A binder at this site has to cover a surface of mixed chemistry, where aromatic and aliphatic side chains sit among acidic and polar ones on a set of strands and loops. Burying the greasy groups is generally favorable, while burying a polar group without a partner carries a cost. The target is an IrrE N-terminal-like domain-containing protein from Bacillota, possibly just one domain of it.

Target sequence: MIKNIVVELVKKYKTNCPFALAKELNINITYEPLGQTMGYYTKDFRIKFIHINQHLIKKERIFTCAHELGHAVVHTNVNTPFLKRHTLFSVAKIEREANTFAVELLLPDSTLQEYQEASLYTLADIAGIPKKLAELKKF

The starting design, a 64-residue minibinder that meets the target with two helices: SEERKREVEKQLRDSQALLKVKQKEYARLKKEGKEAEASIVDGQIAFATGVITTDKIILQMLDQ

Co-folded model of the target and the binder:
């Protein structure tokens, strides 16, 4: 289900770049000093924002943007900072879905088909996906 | 609308005040070596920081 959403977005906008997709979807991207927080998604006064920690390295920025885009698309009306304060089990499912969205977006089937000799983990690392999240890729 | 602008301005002021309080709390917790509690406050600072940024953007949009 999450994969189908990603496939349709990529087909419609002809890109798997999370920053380009945010622009197409009228989602504002802001960069702030967020301490240990990588990023988060908010919808404030009907305006969608992806917040990215300004101190992230390139791979971290890419994955973080893809993850928060997952919230913007799949969990549009969920205020993720407030949810994280109130329940661990609902947060785990919502975060897993956003991670799945990011993995499917950054590591499309075509990349796996083109580089069949490379391991899933190698391709995930190149794409900026944390190692333990590569297993979310579905075939 | 003017009502929307006043709401955003209030949220901005409240968030700026909260940020100051939480920054002092964070500094105290770090000084006391309370890392788990400091980590929670760090997240609250991140949230307030983001609200301040986005409220300023929204106010600029409303002034156009």
């Amino acid at each position: 289900m999450i994969k189908n959403i990603v496939v349709e977005l990529v087909k419609k906008y002809k890109t798997n770049c999370p920053f380009a997709l945010a622009k197409e979807l009228n989602i504002n991207i802001t960069y702030e000093p967020l301490g240990q927080t990588m990023g988060y998604y908010t919808k404030d006064f009907r305006i969608k924002f992806i917040h990215i920690n300004q101190h992230l390295i390139k791979k971290e920025r890419i994955f973080t943007c893809a993850h928060e885009l997952g919230h913007a698309v799949v969990h549009t009306n969920v205020n993720t900072p407030f949810l994280k304060r109130h329940t661990l089990f609902s947060v785990a499912k919502i975060e897993r879905e956003a991670n799945t969205f990011a993995v499917e977006l950054l590591l499309p089937d075509s990349t796996l088909q083109e580089y069949q000799e490379a391991s899933l983990y190698t391709l995930a690392d190149i794409a900026g996906i944390p190692k333990k999240l590569a297993e979310l890729k579905k075939f | 609308s003017e009502e929307r602008k006043r709401e955003v301005e209030k949220q901005l002021r409240d968030s700026q005040a909260l940020l100051k309080v939480k920054q002092k709390e964070y500094a105290r917790l770090k000084k006391e070596g309370k890392e788990a509690e400091a980590s929670i406050v760090d997240g609250q600072i991140a949230f307030a920081t983001g609200v301040i940024t986005t409220d300023k953007i929204i106010l600029q949009m409303l002034d156009q």

Nothing here is measured in a lab; every structure and every effect on binding is a computed prediction. Each mutant is made from the current lead, initially the starting design, and compared with it. All substitutions are in the binder.

The first mutant pairs Glu7→Arg with Asp55→Glu. Glu7, on the first helix, rests against target Phe45, and Asp55, on the second, lies near the like charge of target Asp44. On a quick computational pass, the pair seems to hurt binding. Neither new residue keeps a lasting contact, and binder Arg4, Val8 and Gln11 also let go of the target. Loosening the first helix probably outweighs the relief of repulsion and a few gains along the second.

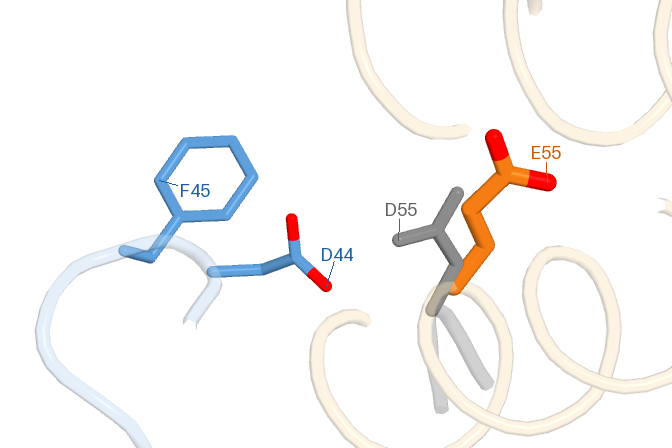
Asp55→Glu near target Asp44 and Phe45, with the old side chain gray, the new one orange and target residues blue. Dashes in these pictures mark polar contacts in a single prediction; the text counts only contacts that most of the models share.

Next come Arg4→Gln, Glu7→Val and Gln11→Met. Arg4 and Glu7 lean on target Phe45, while Gln11 hydrogen-bonds to target Asp44. In this variant, the binder's predicted hold is weaker. Met11 reaches the Phe45 ring, but Val7 only grazes it and Gln4 is disengaged. Methionine cannot replace the amide's hydrogen bond, which may contribute.

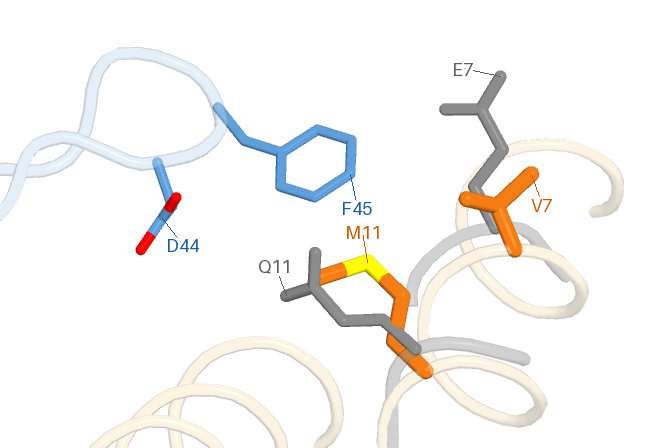
Gln11→Met and Glu7→Val beside target Asp44 and Phe45.

Asp42→Glu and Ala46→Glu alter the second helix. Asp42 lies against target Gln36 and hydrogen-bonds to its backbone. Ala46 nestles against target Leu34 and Thr37, with its own backbone bonded to target Tyr40. Here the substitutions sharply lower predicted binding. The binder cannot be placed reliably, perhaps because a long, charged side chain does not fit where a methyl group sat.

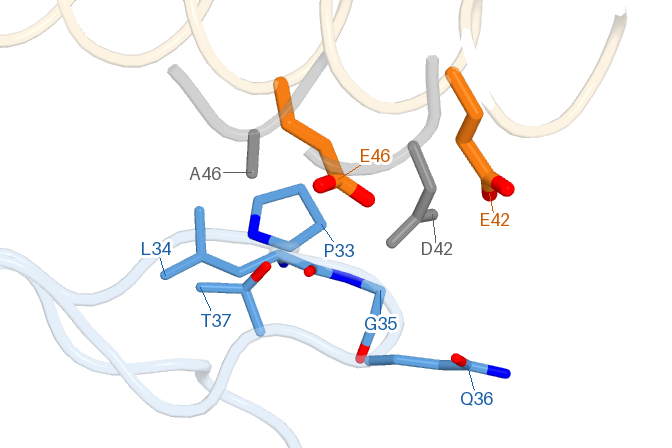
Ala46→Glu and Asp42→Glu by the target loop from Pro33 to Thr37.

Another mutant carries Gln11→Gly, Ile58→Glu and Met61→Ile. Gln11 bonds to target Asp44, Ile58 sits among target Phe45, Ile47 and Phe49, and Met61 brushes target Asn28 and Ile47. For this variant, the computed strength of binding shrinks greatly, and no dependable complex emerges. A carboxylate in that hydrophobic cluster is a likely culprit, though glycine also removes a hydrogen-bonding group and tends to destabilize helices.

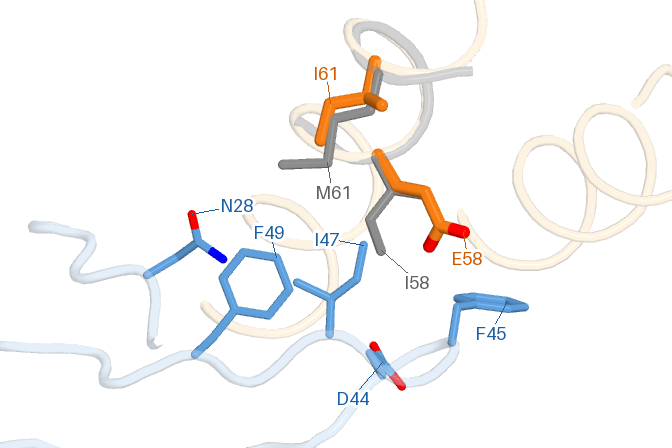
Ile58→Glu and Met61→Ile, laid onto the earlier design's pose, with target Asn28, Phe45, Ile47 and Phe49.

Arg4→Ile, Ala27→Ile and Ala46→Gly come together. Arg4 touches target Phe45, Ala27 has no regular partner on the target, and Ala46 meets target Leu34, Thr37 and Tyr40. The set may leave the binder far less potent than the current lead, by prediction. Its placement becomes uncertain. Position 46 may need its methyl group for both packing and helix stability, but the other substitutions could share the blame.

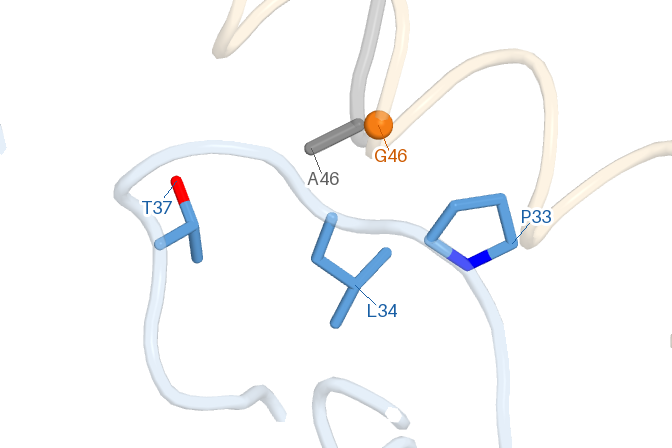
Ala46→Gly beside target Pro33, Leu34 and Thr37.

Val51→Leu and Thr54→Ser sit one helical turn apart. Val51 skims target Tyr40, and Thr54 lies against target Phe49 and His51. Checked in silico, the pair looks like an upgrade. Leu51 lightly reaches target Tyr40, Asp44 and His51, Ser54 stays on Phe49, and binder Thr49 picks up target Leu34. Shedding two beta-branched residues may let the helix settle more comfortably. Both are carried forward in the new lead.

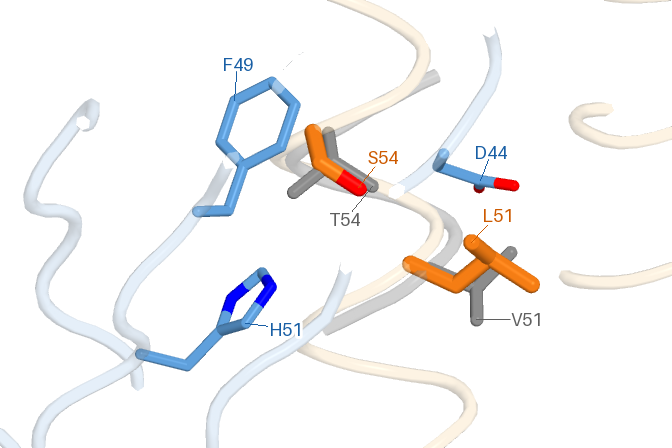
Thr54→Ser and Val51→Leu near target Asp44, Phe49 and His51.

The next mutant combines Ala17→Glu, Gly43→Val and Gln44→Glu. Of the old residues, only Gly43 reaches the target, with a faint touch on Thr37. A quick computational pass suggests the trio helps binding. Val43 still only brushes that threonine and neither glutamate engages the target, so the contacts do not explain the gain. Replacing a mid-helix glycine may steady the binder. All three join the current lead.

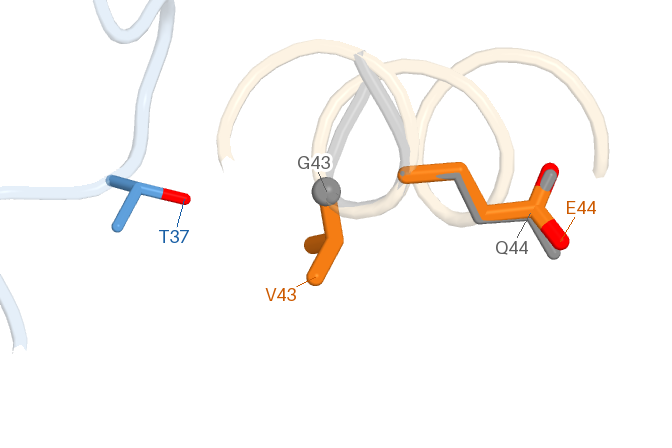
Gly43→Val and Gln44→Glu, with target Thr37.

Arg4→His, Phe47→Tyr and Ile57→Pro follow. Arg4 contacts target Phe45 and lies near the like-charged target Arg46. Phe47 rests on target Tyr40 and bonds to it through the backbone, and Ile57 covers target Phe49. In this variant, the modelled hold is much weaker, with no trustworthy docking. Proline probably disrupts the second helix, so little can be concluded about the other two substitutions.

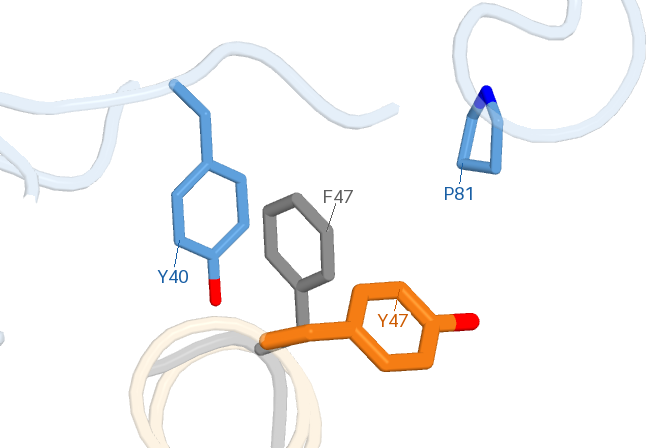
Phe47→Tyr, laid onto the earlier design's pose, with target Tyr40 and Pro81.

Val43→Gln and Ala46→Tyr replace a light contact with target Thr37 and the methyl group tucked against target Leu34 and Thr37. Here predicted binding drops steeply. Gln43 hydrogen-bonds to that threonine and meets target Phe82, while Tyr46 spreads over target Pro33, Leu34 and Gly35. However, binder positions 46 and 47 lose their backbone bonds to target Tyr40, and Asp42 loses its bond to target Gln36. The bulky ring plausibly props the helix away, at a cost the new contacts do not repay.

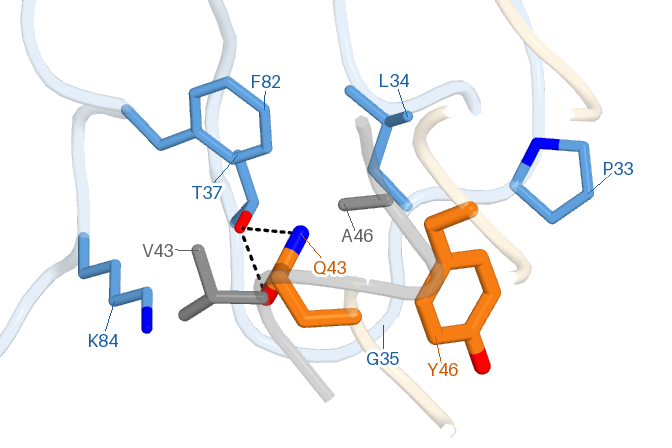
Ala46→Tyr and Val43→Gln among target Pro33, Leu34, Gly35, Thr37 and Phe82.

Gly50→Val comes with Leu51→Val. The backbone of Gly50 hydrogen-bonds to target Tyr40, and Leu51 skims target Tyr40, Asp44 and His51. For this variant, the expected strength of binding shrinks severely, and the complex has no reliable arrangement. The starting design accommodates Val51, so suspicion falls on position 50, where the helix may pass too close to the target for a side chain.

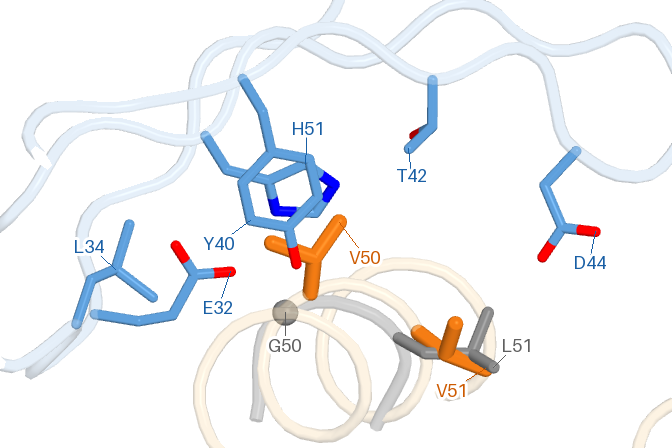
Gly50→Val and Leu51→Val, laid onto the earlier design's pose, with target Glu32, Tyr40, Asp44 and His51.

Glu7→His and Met61→Leu act at the rim, where Glu7 leans on target Phe45 and Met61 grazes target Asn28 and Ile47. The prediction is that they may render the binder far less potent than the current lead. His7 keeps the Phe45 contact and Leu61 still brushes Ile47. Such small contact changes do not account for so large a loss.

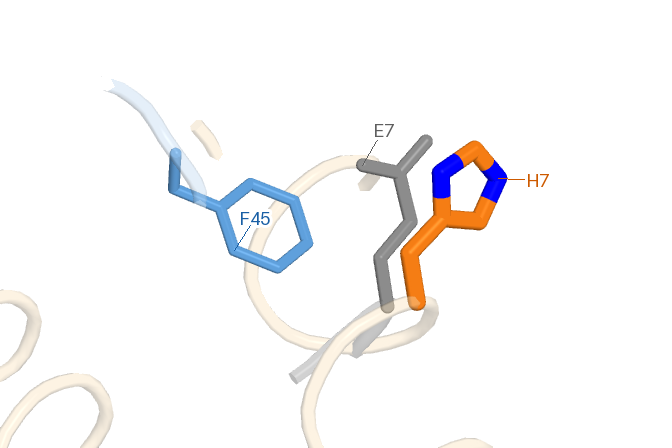
Glu7→His beside target Phe45.

Glu7→Arg returns, now with Ile57→Val. The old residues lie against target Phe45 and Phe49, respectively. Checked in silico, this looks like a major downgrade. Both new residues keep those partners, leaving the cause unclear. Valine may cover its ring less fully, or the charge reversal at position 7 may be unfavorable.

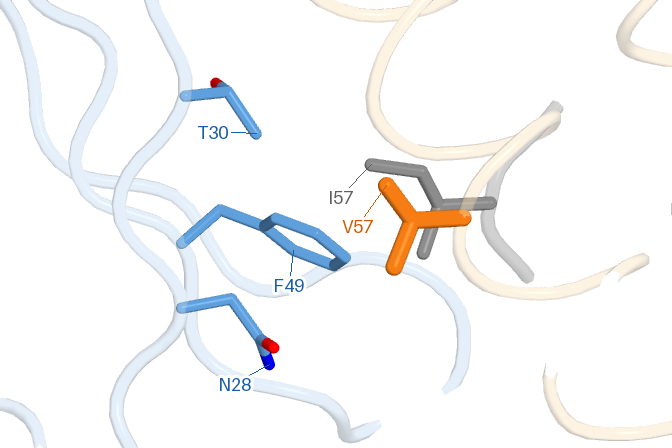
Ile57→Val near target Asn28, Thr30 and Phe49.

Another mutant joins Glu7→Arg to Gln11→Leu and Phe47→Val. Glu7 and Gln11 both touch target Phe45, Gln11 also bonds to target Asp44, and Phe47 engages target Tyr40 through packing and a backbone bond. On a quick computational pass, the set seems to hurt binding badly. Leu11 retains Phe45, which Arg7 only skims, and Val47 meets target Phe82 instead of Tyr40. The lost hydrogen bonds and aromatic contact are plausible causes.

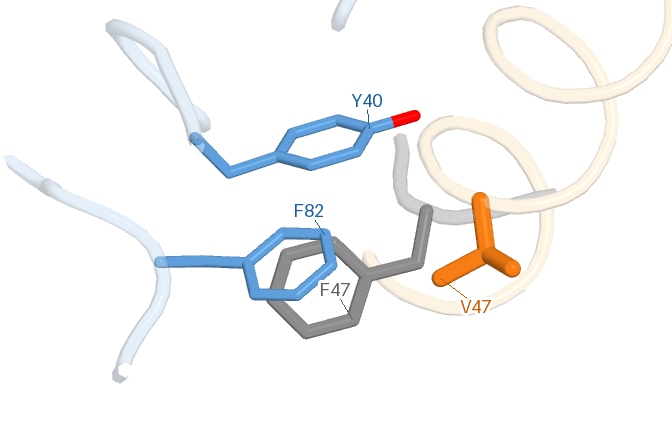
Phe47→Val with target Tyr40 and Phe82.

Asp42→Glu and Ile57→Leu change the residue bonded to the backbone of target Gln36 and one resting on target Phe49. In this variant, the predicted hold is far weaker. Leu57 stays on the ring, but Glu42 merely grazes target Gly35 and Gln36, without the hydrogen bond. Binder Ala46, Thr49 and Thr53 also lose interactions with target Thr37, Leu34 and Glu32, respectively. An extra methylene may put the carboxylate out of register with the loop.

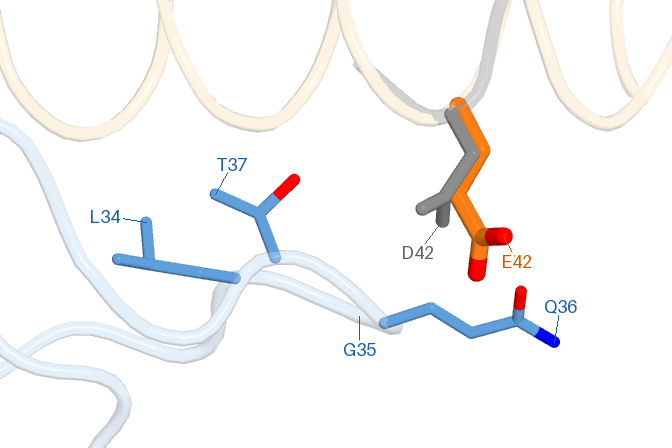
Asp42→Glu along target Leu34, Gly35, Gln36 and Thr37.

Asp42→Tyr and Gly50→Arg replace residues that hydrogen-bond to target Gln36 and Tyr40, respectively. Here the pair lowers computed binding drastically, and no credible placement is found. Tyrosine lacks the short carboxylate that reaches the loop backbone, and arginine probably has no room at position 50. Either could be enough.

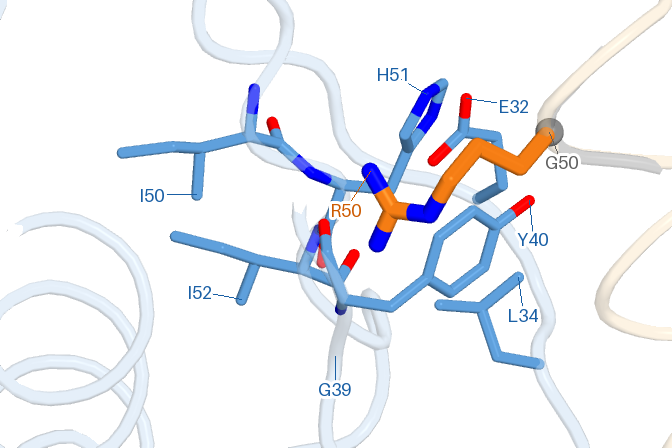
Gly50→Arg, laid onto the earlier design's pose, with target Glu32, Leu34, Tyr40 and His51.

Next are Glu7→Asp and Ser39→Ala. Glu7 lies against target Phe45, while Ser39 has no consistent target contact. For this variant, the predicted strength of binding grows. Asp7 keeps both the ring contact and the negative charge, and Ala39 just reaches target Lys84. The contacts explain little, although alanine's preference for helices may help. Both substitutions pass into the current lead.

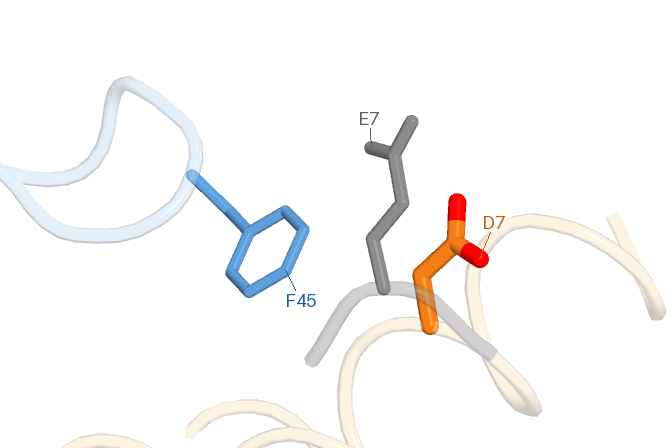
Glu7→Asp beside target Phe45.

Asp7→Glu is then combined with Gly50→Ala and Ile57→Val. Asp7 touches target Phe45, Gly50 lies lightly against target Glu32, Tyr40 and His51, and Ile57 covers target Phe49. The three may make the binder much less potent than the current lead, as modelled. Glu7 and Val57 keep their partners and Ala50 presses on target His51. Binder Ala46 and Phe47 lose their backbone bonds to target Tyr40, and Ser54 leaves target Asp44. Even a methyl at position 50 may lift the helix, though the other substitutions could contribute.

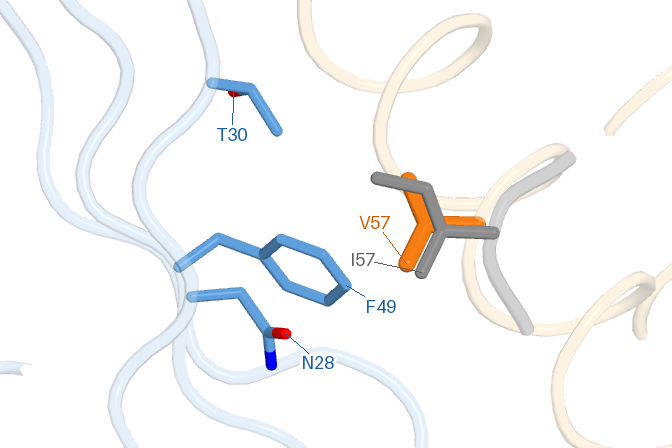
Ile57→Val with target Asn28, Thr30 and Phe49.

Gln11→Lys and Ser54→Arg replace two residues that hydrogen-bond to target Asp44 in the current lead. Gln11 also touches target Phe45, and Ser54 target Phe49. Checked in silico, this looks like a large downgrade. The binder moves to another site, where Lys11 forms a salt bridge with target Glu114, and Arg54 bonds to target Tyr115 and lies against Leu123 and Ile126. Positive charges might seem suited to Asp44, but these long side chains probably do not fit the original interface.

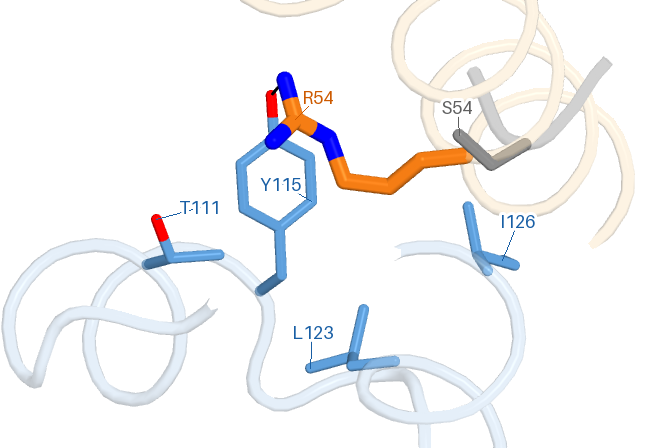
Ser54→Arg, with the old binder laid onto the new pose, near target Thr111, Tyr115, Leu123 and Ile126.

The best design overall carries Glu7→Asp, Ala17→Glu, Ser39→Ala, Gly43→Val, Gln44→Glu, Val51→Leu and Thr54→Ser. Its predicted binding is far better than the starting design's, and its interface is modelled with confidence.

Final sequence: SEERKRDVEKQLRDSQELLKVKQKEYARLKKEGKEAEAAIVDVEIAFATGLITSDKIILQMLDQ

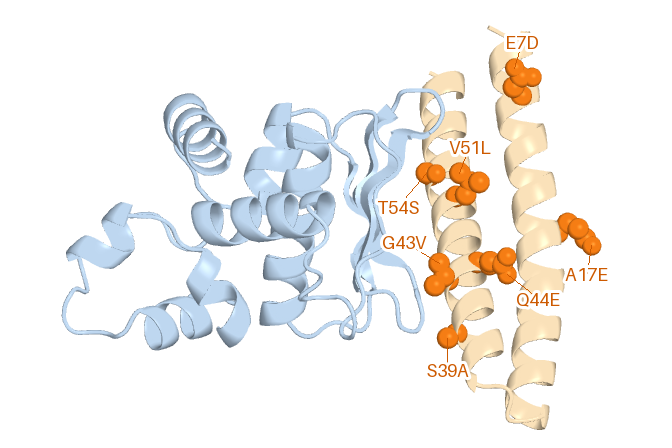
The whole final complex, with the target pale blue, the binder pale orange and side chains that differ from the start as orange spheres.

Since substitutions always come in groups, the preferences at single positions are inferences. The predictions favor a second helix that lies close to the target, with alanine at binder position 46 and glycine at 50, preserving the backbone bonds from positions 46 and 47 to target Tyr40. They favor short polar side chains at particular partners: Asp42 for the backbone of target Gln36, Thr53 for target Glu32, and Ser54, joined by Gln11, for target Asp44.

Nonpolar contact fills out the interface. Binder Val43 and Phe47 meet target Phe82, Thr49 lies along target Glu32 to Leu34, Ile57 covers target Phe49, and Ile58 sits among target Phe45, Ile47 and Phe49. On the first helix, Asp7, Val8 and Gln11 flank target Phe45, and an acid at position 7 is the favored choice.

The predictions argue against added bulk at binder positions 46 and 50, a longer residue at 42, charge at 58, proline in the second helix, and long basic side chains at 11 and 54. At this site they favor keeping the close fit and its hydrogen bonds over reaching for extra contacts.